Client: Which surface does my nanobody cover on this leucine-rich repeat domain-containing protein from Ruminococcus?

Target: MEKSKIYTAEMAARAMADQILRGNRYAERFHIEVPEGIERIDDYAFDNLFVMNISLPSTLREIGDYAFRNTPFHNLICPHELRSIGKGAFWRCEYIKNIRFNDKLEFIGEDAFFHCYSSGVVIPKSVKVIEKGAFYGGIDKEDDGTYKIILEAEPDFVFDKNVSDYFSYKDGKLEFHERPEGLMWKSVYC

Starting nanobody: QVQLQESGGGLVQAGGSLRLSCAASGSWENMIEPGWYRQAPGKLRELVAAIITRGVEAYADSVKGRFTISRDNAKNTVYLQMNSLKAEDTAVYYCNAFILKGGRFGDYWGQGTQVTVSS

Co-folded model of the target and the binder:
């Protein structure tokens, strides 16, 4: 992928610096915008940055490993062309309230949404791979104390062998398996 | 309980130097965008310098080349080295950071330290 199509950690840090210099003290500032034409947000690009709001370009194809780790990111609306979400991309984004996947998403990496989750997550039928721990922990509870992931349709994908350690797909539902040491798991239903 | 405490302010002649320190105490997981702000009488508080991440810093144009922000993770301390001080640098200087604790970010400020630059 050409360098001009990659949004790097340095570019993200510079964008944050520009907001602070303009007298904006908080990441909820509405000027964090990834430019159109960017196809990849690089590994660690927004890692540990105080970003609550970001505009993703319609050209985005890839979100890199740990790209938004430990951020107070509130809403993920996946752009139309997005194909892959990397390892730990939203690792411990505990403020996240809404996740909307697009209909071209193919890959959700290991721990991608570890300890972050909104109620009513819909997995589109385009998804081919969900890796181990992708939705592990951090799932918002329903009123009855359970957690919910909704599958749009039965997934047409080949499980990575490690995915079966934490959940299986059955009857239109993801079911979480036993988690190590003190972490909760819940049945998932539609 | 997380607390930020500044030290190192005082009276200095124009052209002189001061080093401000901001010590973070308590239990916390991460410190994001630690920095220094200042407020002169009758003016709004403004950014002086901040550490964004991975060696990227923001400096106000008025201090660029004269002030250096740095961080000592072992001591949980943020420093502002102020060189070539001017009368215009006279202000109360505040330490600020976003601090991650228990999965939540808090916005923390020190009490401020006076810097006075005499002509």
């Amino acid at each position: 992928m050409e360098k001009s199509k990659i949004y790097t950690a340095e570019m993200a840090a510079r964008a944050m610096a520009d907001q602070i210099l303009r007298g904006n003290r908080y990441a909820e500032r509405f000027h964090i915008e990834v430019p159109e034409g960017i196809e990849r947000i690089d590994d660690y690009a927004f890692d540990n940055l105080f970003v609550m709001n970001i505009s993703l370009p319609s050209t985005l194809r890839e979100i890199g490993d740990y790209a938004f780790r430990n951020t107070p990111f509130h809403n993920l609306i996946c752009p139309h062309e997005l194909r892959s979400i990397g390892k730990g991309a939203f690792w411990r984004c505990e403020y996240i309230k809404n996740i909307r996947f697009n209909d071209k998403l193919e890959f959700i990496g290991e721990d991608a949404f570890f300890h972050c989750y909104s109620s009513g997550v819909v997995i589109p039928k385009s998804v081919k791979v969900i890796e181990k721990g992708a939705f592990y922990g951090g799932i918002d509870k329903e009123d009855d104390g359970t957690y919910k992931i909704i599958l749009e349709a039965e997934p047409d994908f080949v499980f990575d062998k490690n995915v079966s350690d934490y959940f299986s797909y059955k009857d239109g539902k993801l079911e979480f398996h036993e988690r190590p040491e003190g972490l909760m798991w819940k049945s998932v239903y539609c | 309980q997380v607390q930020l405490q500044e030290s190192g302010g005082g009276l200095v002649q124009a052209g002189g130097s001061l080093r401000l320190s901001c010590a973070a105490s308590g239990s916390w997981e991460n410190m994001i965008e630690p920095g220094w702000y200042r407020q002169a009488p009758g003016k709004l508080r403004e950014l002086v310098a901040a550490i964004i991440t991975r060696g990227v810093e923001a400096y106000a144009d008025s201090v660029k080349g004269r002030f250096t922000i740095s961080r000592d993770n072992a001591k949980n301390t943020v420093y502002l080295q102020m060189n070539s001080l001017k009368a215009e640098d006279t202000a109360v200087y505040y330490c600020n950071a976003f601090i991650l604790k228990g999965g939540r970010f808090g916005d923390y400020w020190g009490q401020g330290t006076q810097v006075t630059v005499s002509s």

Consultant: It covers a helical patch, including target Ala13, Ala17, Ile20 and Leu21, and nearby loops bearing Arg25, Tyr26, Leu49, Phe50 and Tyr95. All structures and binding effects here are computed, not measured. Numbering runs sequentially along each chain, without an antibody scheme.

Client: What happens to binding with p.Phe105Tyr?

Consultant: It likely stays put. In CDR3, binder Phe105 rests against target Phe50, Asn70, Pro72 and Tyr95, with a backbone hydrogen bond to Tyr95. Tyrosine keeps only the Phe50 packing but hydrogen-bonds to the Asn70 backbone, apparently an even trade. The starting design stays.

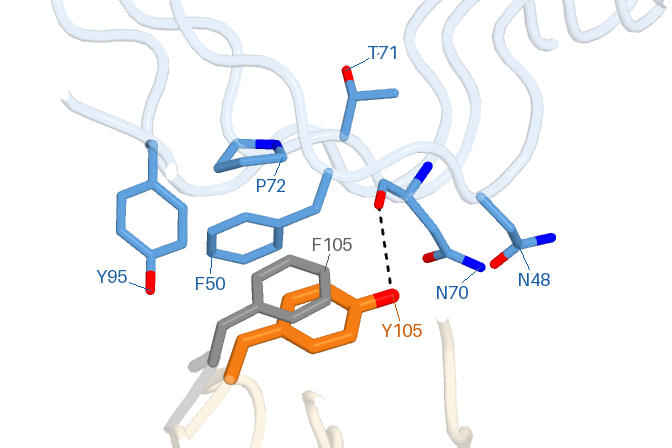
Binder p.Phe105Tyr near target Phe50, Asn70, Pro72 and Tyr95, with the old side chain gray, the new one orange and target residues blue. The close-ups each come from a single predicted structure, whose polar contacts are dashed; the description keeps to bonds found in a majority of the models.

Client: Is the mutant combining p.Thr53Ser, p.Asn96Leu and p.Asp107Asn going to bind worse?

Consultant: Yes, worse by prediction, with no reliable placement on the target. Binder Thr53 in CDR2 originally meets target Leu49, while in CDR3 Asn96 grazes target Arg25 and Asp107 forms a salt bridge with it. Removing that charge may hurt, but the three effects cannot be separated.

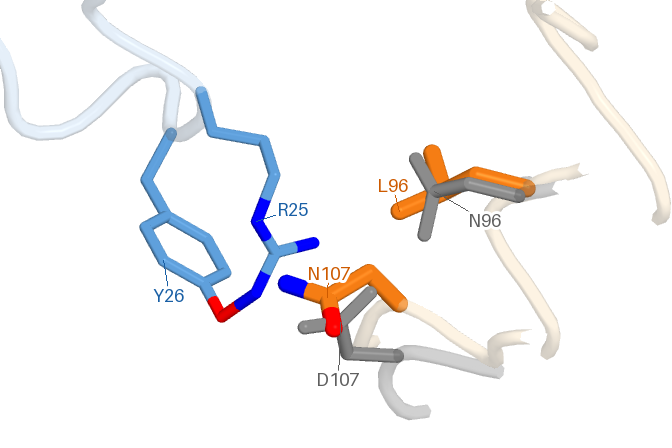
Binder p.Asp107Asn and p.Asn96Leu, overlaid on the earlier pose, near target Arg25 and Tyr26.

Client: Can I order p.Tyr59Pro without worrying about losing binding?

Consultant: No, binding likely drops sharply, and the binder's position becomes uncertain. Its CDR2 Tyr59 only brushes target Leu21, so lost contact explains little. Proline may instead distort the strand supporting neighboring interface residues.

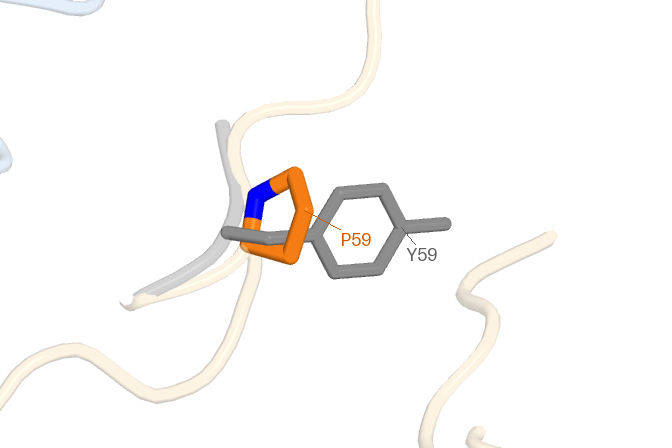
Binder p.Tyr59Pro overlaid on the earlier pose, with no target residue close enough to draw.

Client: Should p.Ile52Met be considered a gain-of-binding substitution?

Consultant: No, it is predicted to lose a great deal, and no convincing complex emerges. Binder Ile52 in CDR2 sits against target Ala13 and Ala17. That helical surface may suit a compact, branched side chain better than long, flexible methionine.

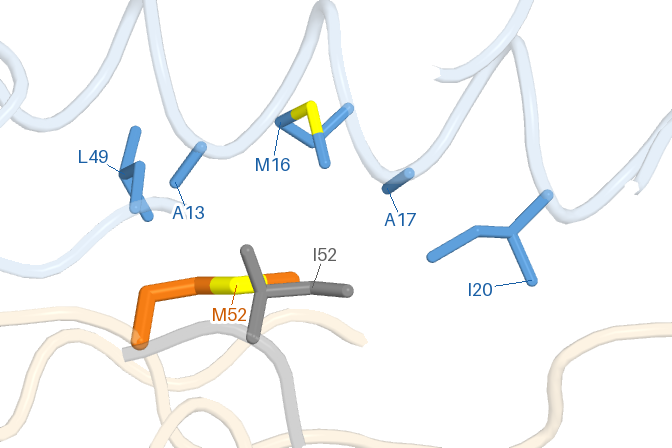
Binder p.Ile52Met near target Ala13, Met16, Ala17, Ile20 and Leu49.

Client: Could p.Ile52Trp give the binder a tighter hold?

Consultant: No, the predicted hold is far looser, again without a dependable pose. The large indole ring probably cannot fit where isoleucine meets those two target alanines. I would keep the starting design.

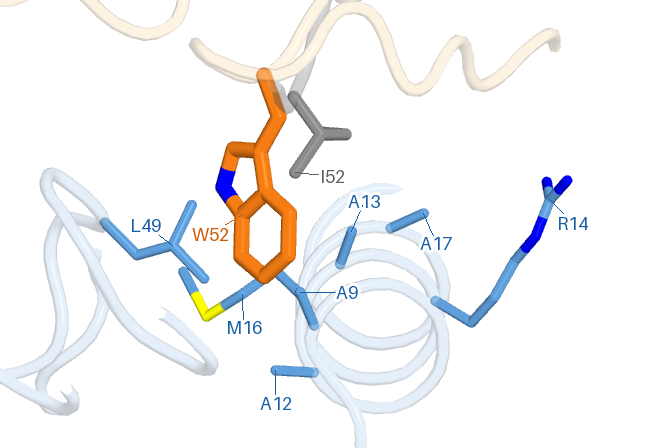
Binder p.Ile52Trp, overlaid on the earlier pose, near target Ala13, Met16 and Ala17.

Client: What does p.Glu57Thr do to binding?

Consultant: It likely goes up, making this the best design so far. Binder Glu57 in CDR2 skims target Arg14, and threonine has no lasting target contact, so local contacts do not explain the gain. Elsewhere, binder Glu33 picks up a hydrogen bond to the target's Phe50 backbone. Threonine's preference for strands might help indirectly.

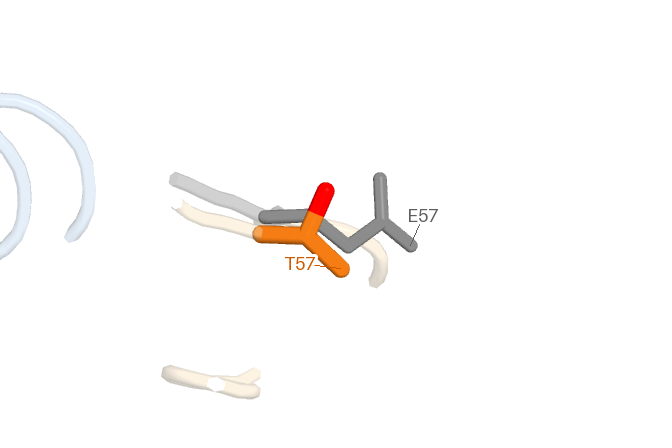
Binder p.Glu57Thr, with no target residue close enough to draw.

Client: Will adding p.Ile52Val, p.Thr53Pro and p.Phe105Val make it bind worse?

Consultant: No, better in the prediction, so all three carry forward. The binder shifts on the target. Its Val52 keeps target Ala17 but releases Ala13, and Pro53 meets Leu49 as threonine does. Val105 exchanges phenylalanine's contacts with target Thr71, Pro72 and Tyr95 for Met52, while retaining Phe50.

In CDR1, binder Glu29 loses its salt bridge to target Arg92, and Asn30 and Glu33 lose their hydrogen bonds to target Asn48 and Phe50. In return, binder Ile32 reaches target Phe30, while target Arg29 gains a salt bridge from Glu33 and a hydrogen bond from framework Tyr37. Smaller side chains may permit this seating, but no single substitution can take the credit.

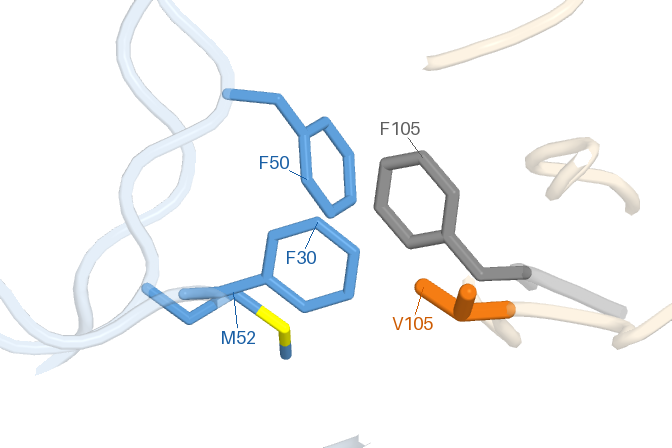
Binder p.Phe105Val near target Phe30, Phe50 and Met52, with the old binder overlaid on the new pose.

Client: Can I add p.Ala58Arg without risking binding?

Consultant: No, expect a large drop, with no trustworthy pose. Binder Ala58 in CDR2 now nestles against target Ile20 and Leu21. A long, charged arginine is probably too bulky and polar for that hydrophobic spot.

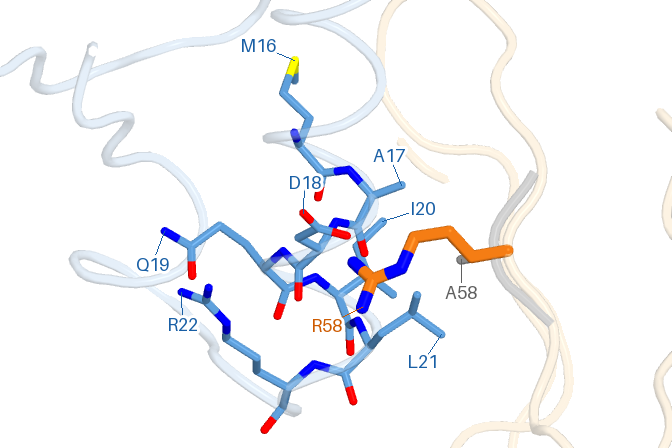
Binder p.Ala58Arg, overlaid on the earlier pose, near target Ala17, Ile20 and Leu21.

Client: Does the mutant with p.Glu33Asp, p.Ala50Trp and p.Ala58Gly count as a gain?

Consultant: No, it is predicted to lose heavily, and its placement is unresolved. All three original binder residues touch target Ile20, with Glu33 also pairing with Arg29 and Ala58 meeting Leu21. Aspartate could fall short, tryptophan in CDR2 could crowd the helix, and glycine could leave a gap. This mutant cannot distinguish those possibilities.

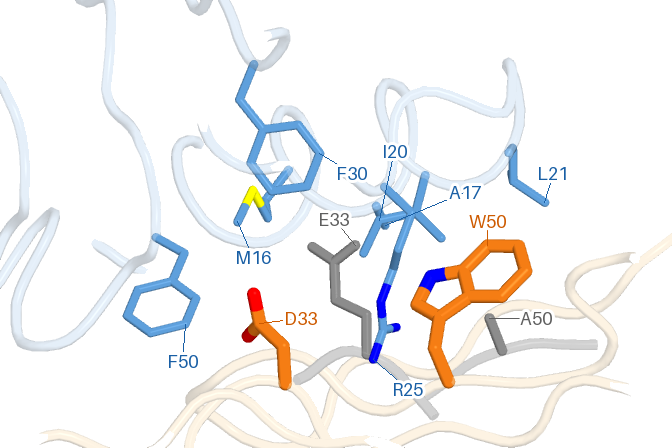
Binder p.Glu33Asp and p.Ala50Trp near target Met16, Ala17, Ile20 and Leu21.

Client: Could p.Ala58Gly alone tighten the hold?

Consultant: No, the modelled hold is much looser, with no settled pose. Glycine removes the methyl group facing target Ile20 and Leu21 and makes the backbone more flexible. That alone could account for the preceding loss, leaving its companion substitutions unjudged. Alanine seems to offer enough bulk to pack without crowding.

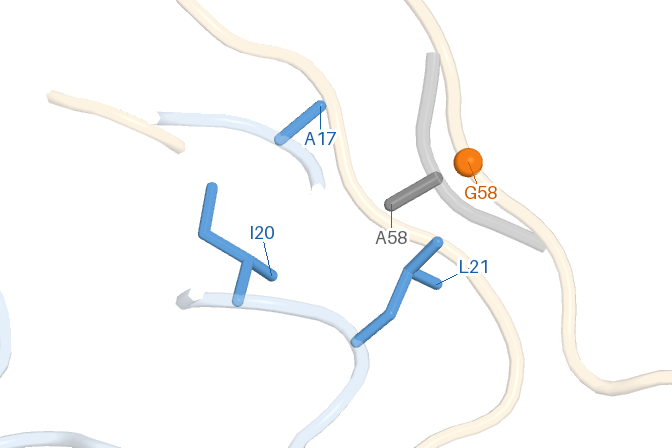
Binder p.Ala58Gly near target Ala17, Ile20 and Leu21.

Client: How does binding change with p.Leu100Phe?

Consultant: It likely rises, and this becomes the best design so far. Binder Leu100 in CDR3 touches only target Phe50, whereas phenylalanine also reaches Pro72 and Tyr95. Framework Trp109 comes to rest on target Arg25 too. An aromatic ring is chemically at home among those loop residues, though the added contacts need not be the cause.

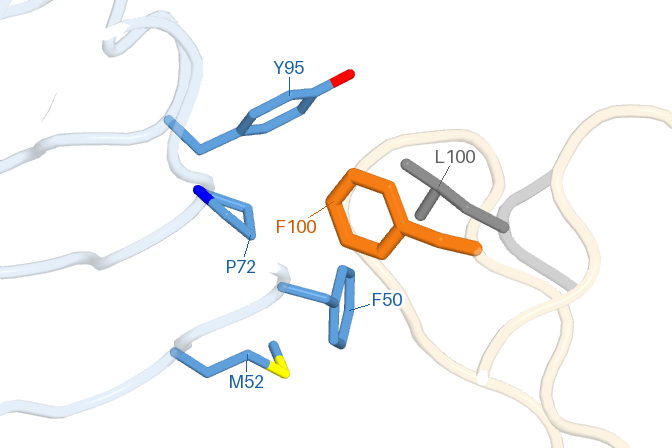
Binder p.Leu100Phe near target Phe50, Met52, Pro72 and Tyr95.

Client: Is the mutant with p.Glu29Ser, p.Ile99Leu and p.Gly103Leu going to bind worse?

Consultant: Yes, worse as predicted, so I would leave these out. Binder positions 29 and 99 make no stable target contact before or after. In CDR3, Gly103 lightly touches target Met52, His74 and Tyr95, and leucine presses against Tyr95. Meanwhile binder Phe100 loses Tyr95 and Ala58 loses target Ile20. Leucine may displace useful packing, but three substitutions change together.

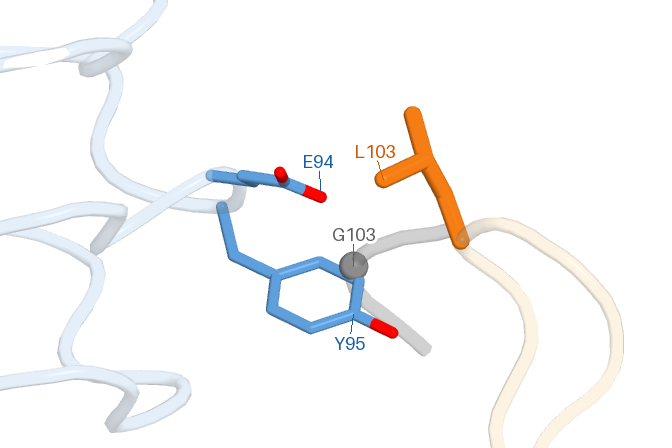
Binder p.Gly103Leu near target Glu94 and Tyr95, with the old binder overlaid on the new pose.

Client: Can I order p.Phe98Ile and expect to keep binding?

Consultant: No, binding likely drops. Binder Phe98 in CDR3 spans target Arg25, Tyr26, Arg29 and Phe30, while isoleucine reaches only Phe30. Binder Glu33 gains packing against Arg29, but Tyr37 and Asn96 lose hydrogen bonds to target Arg29 and Arg25, and Ala58 slips off Ile20. The flat ring seems to organize this arginine-rich, aromatic patch.

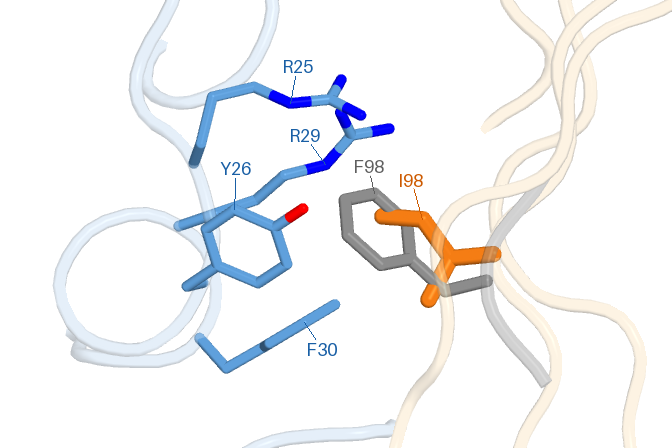
Binder p.Phe98Ile near target Arg25, Tyr26, Arg29 and Phe30.

Client: Should p.Gly103Leu by itself be considered a gain?

Consultant: No, it loses predicted binding. Leucine turns glycine's glancing contacts into packing against target Met52, Pro72, His74 and Tyr95. However, binder Ala58 leaves target Ile20, and Asn96 and Trp109 let go of Arg25. Bulk here may tilt the binder, or the loop may need glycine's flexibility.

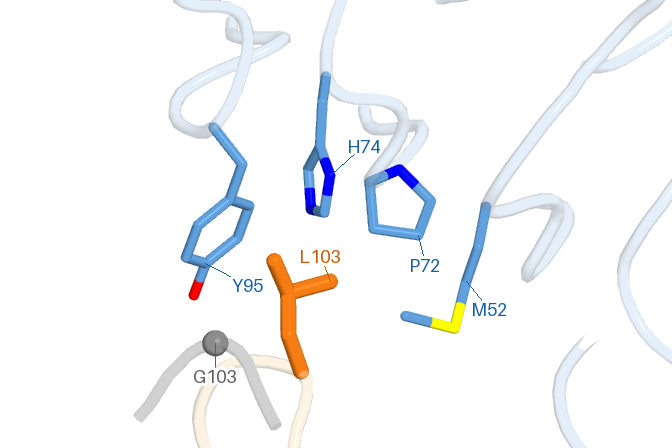
Binder p.Gly103Leu near target Met52, Pro72, His74 and Tyr95.

Client: Could p.Arg104Asp strengthen the grip?

Consultant: No, the predicted grip is far weaker. Neither side chain at this CDR3 position consistently touches the target. Binder Val52 gains target Ile20, while Ala58 loses it and Trp109 loses Arg25. Those changes hardly explain so large a loss, though reversing the charge might alter loop shape or longer-range attraction.

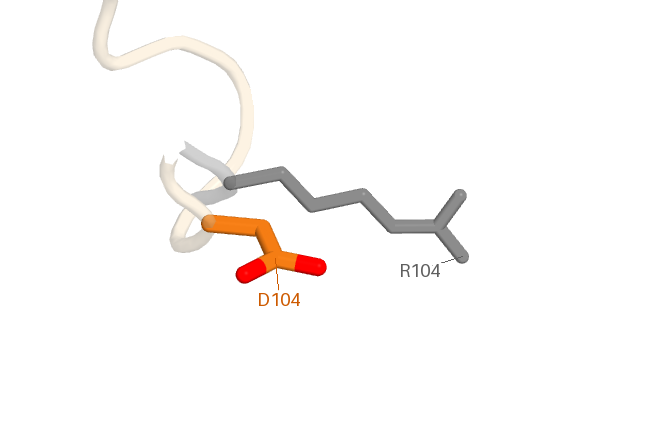
Binder p.Arg104Asp, with no target residue close enough to draw.

Client: What happens to binding with p.Phe100Pro?

Consultant: It likely stays about level, so phenylalanine remains. Proline keeps target Phe50 but gives up Pro72 and Tyr95, suggesting those contacts are dispensable. Its rigidity might compensate, but contacts alone do not explain why both residues do well where leucine does less well.

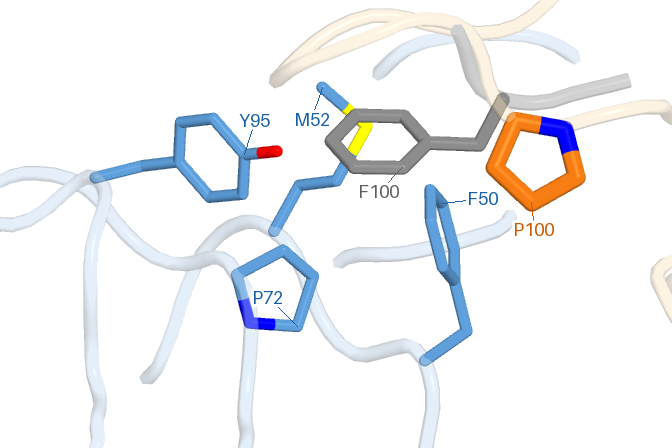
Binder p.Phe100Pro near target Phe50, Met52, Pro72 and Tyr95.

Client: Which design is best overall?

Consultant: The one carrying p.Ile52Val, p.Thr53Pro, p.Glu57Thr, p.Leu100Phe and p.Phe105Val. It is predicted to bind far better than the start, with moderate confidence in its interface.

Final nanobody: QVQLQESGGGLVQAGGSLRLSCAASGSWENMIEPGWYRQAPGKLRELVAAIVPRGVTAYADSVKGRFTISRDNAKNTVYLQMNSLKAEDTAVYYCNAFIFKGGRVGDYWGQGTQVTVSS

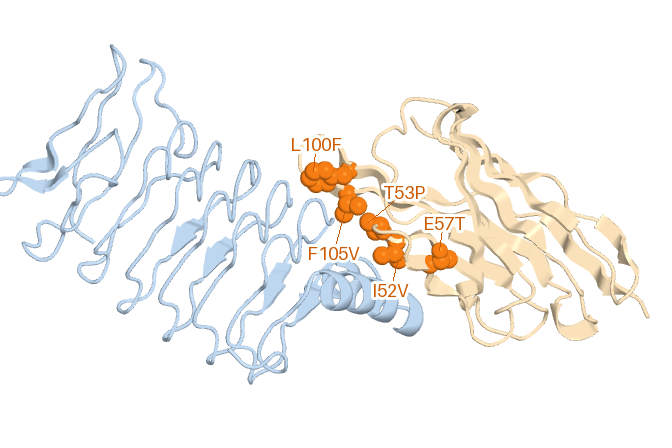
The final complex, with the target pale blue, the binder pale orange and side chains that differ from the start as orange spheres.

Client: So what does this target want from a binder?

Consultant: The predictions favor compact hydrophobic side chains against its helix: binder Val52 on target Ala17, and Ala50 and Ala58 on Ile20, with Ala58 also meeting Leu21. Binder Pro53 and Arg54 cover target Leu49, and Arg54 hydrogen-bonds to the backbone of target Ala9, Tyr44, Ala45 and Asp47, though it is never varied here.

Around target Arg25, Tyr26, Arg29 and Phe30, they favor an aromatic ring at binder position 98, flanked by acidic Glu33 and Asp107 and hydrogen-bonding Tyr37 and Asn96. Target Phe50 takes hydrophobic partners: binder Ile32, Val105, and phenylalanine or proline at 100.

They also favor binder Thr57, Gly103 and Arg104 despite little direct contact. They argue against methionine or tryptophan at 52, arginine or glycine at 58, proline at 59, isoleucine at 98, leucine at 103 and aspartate at 104.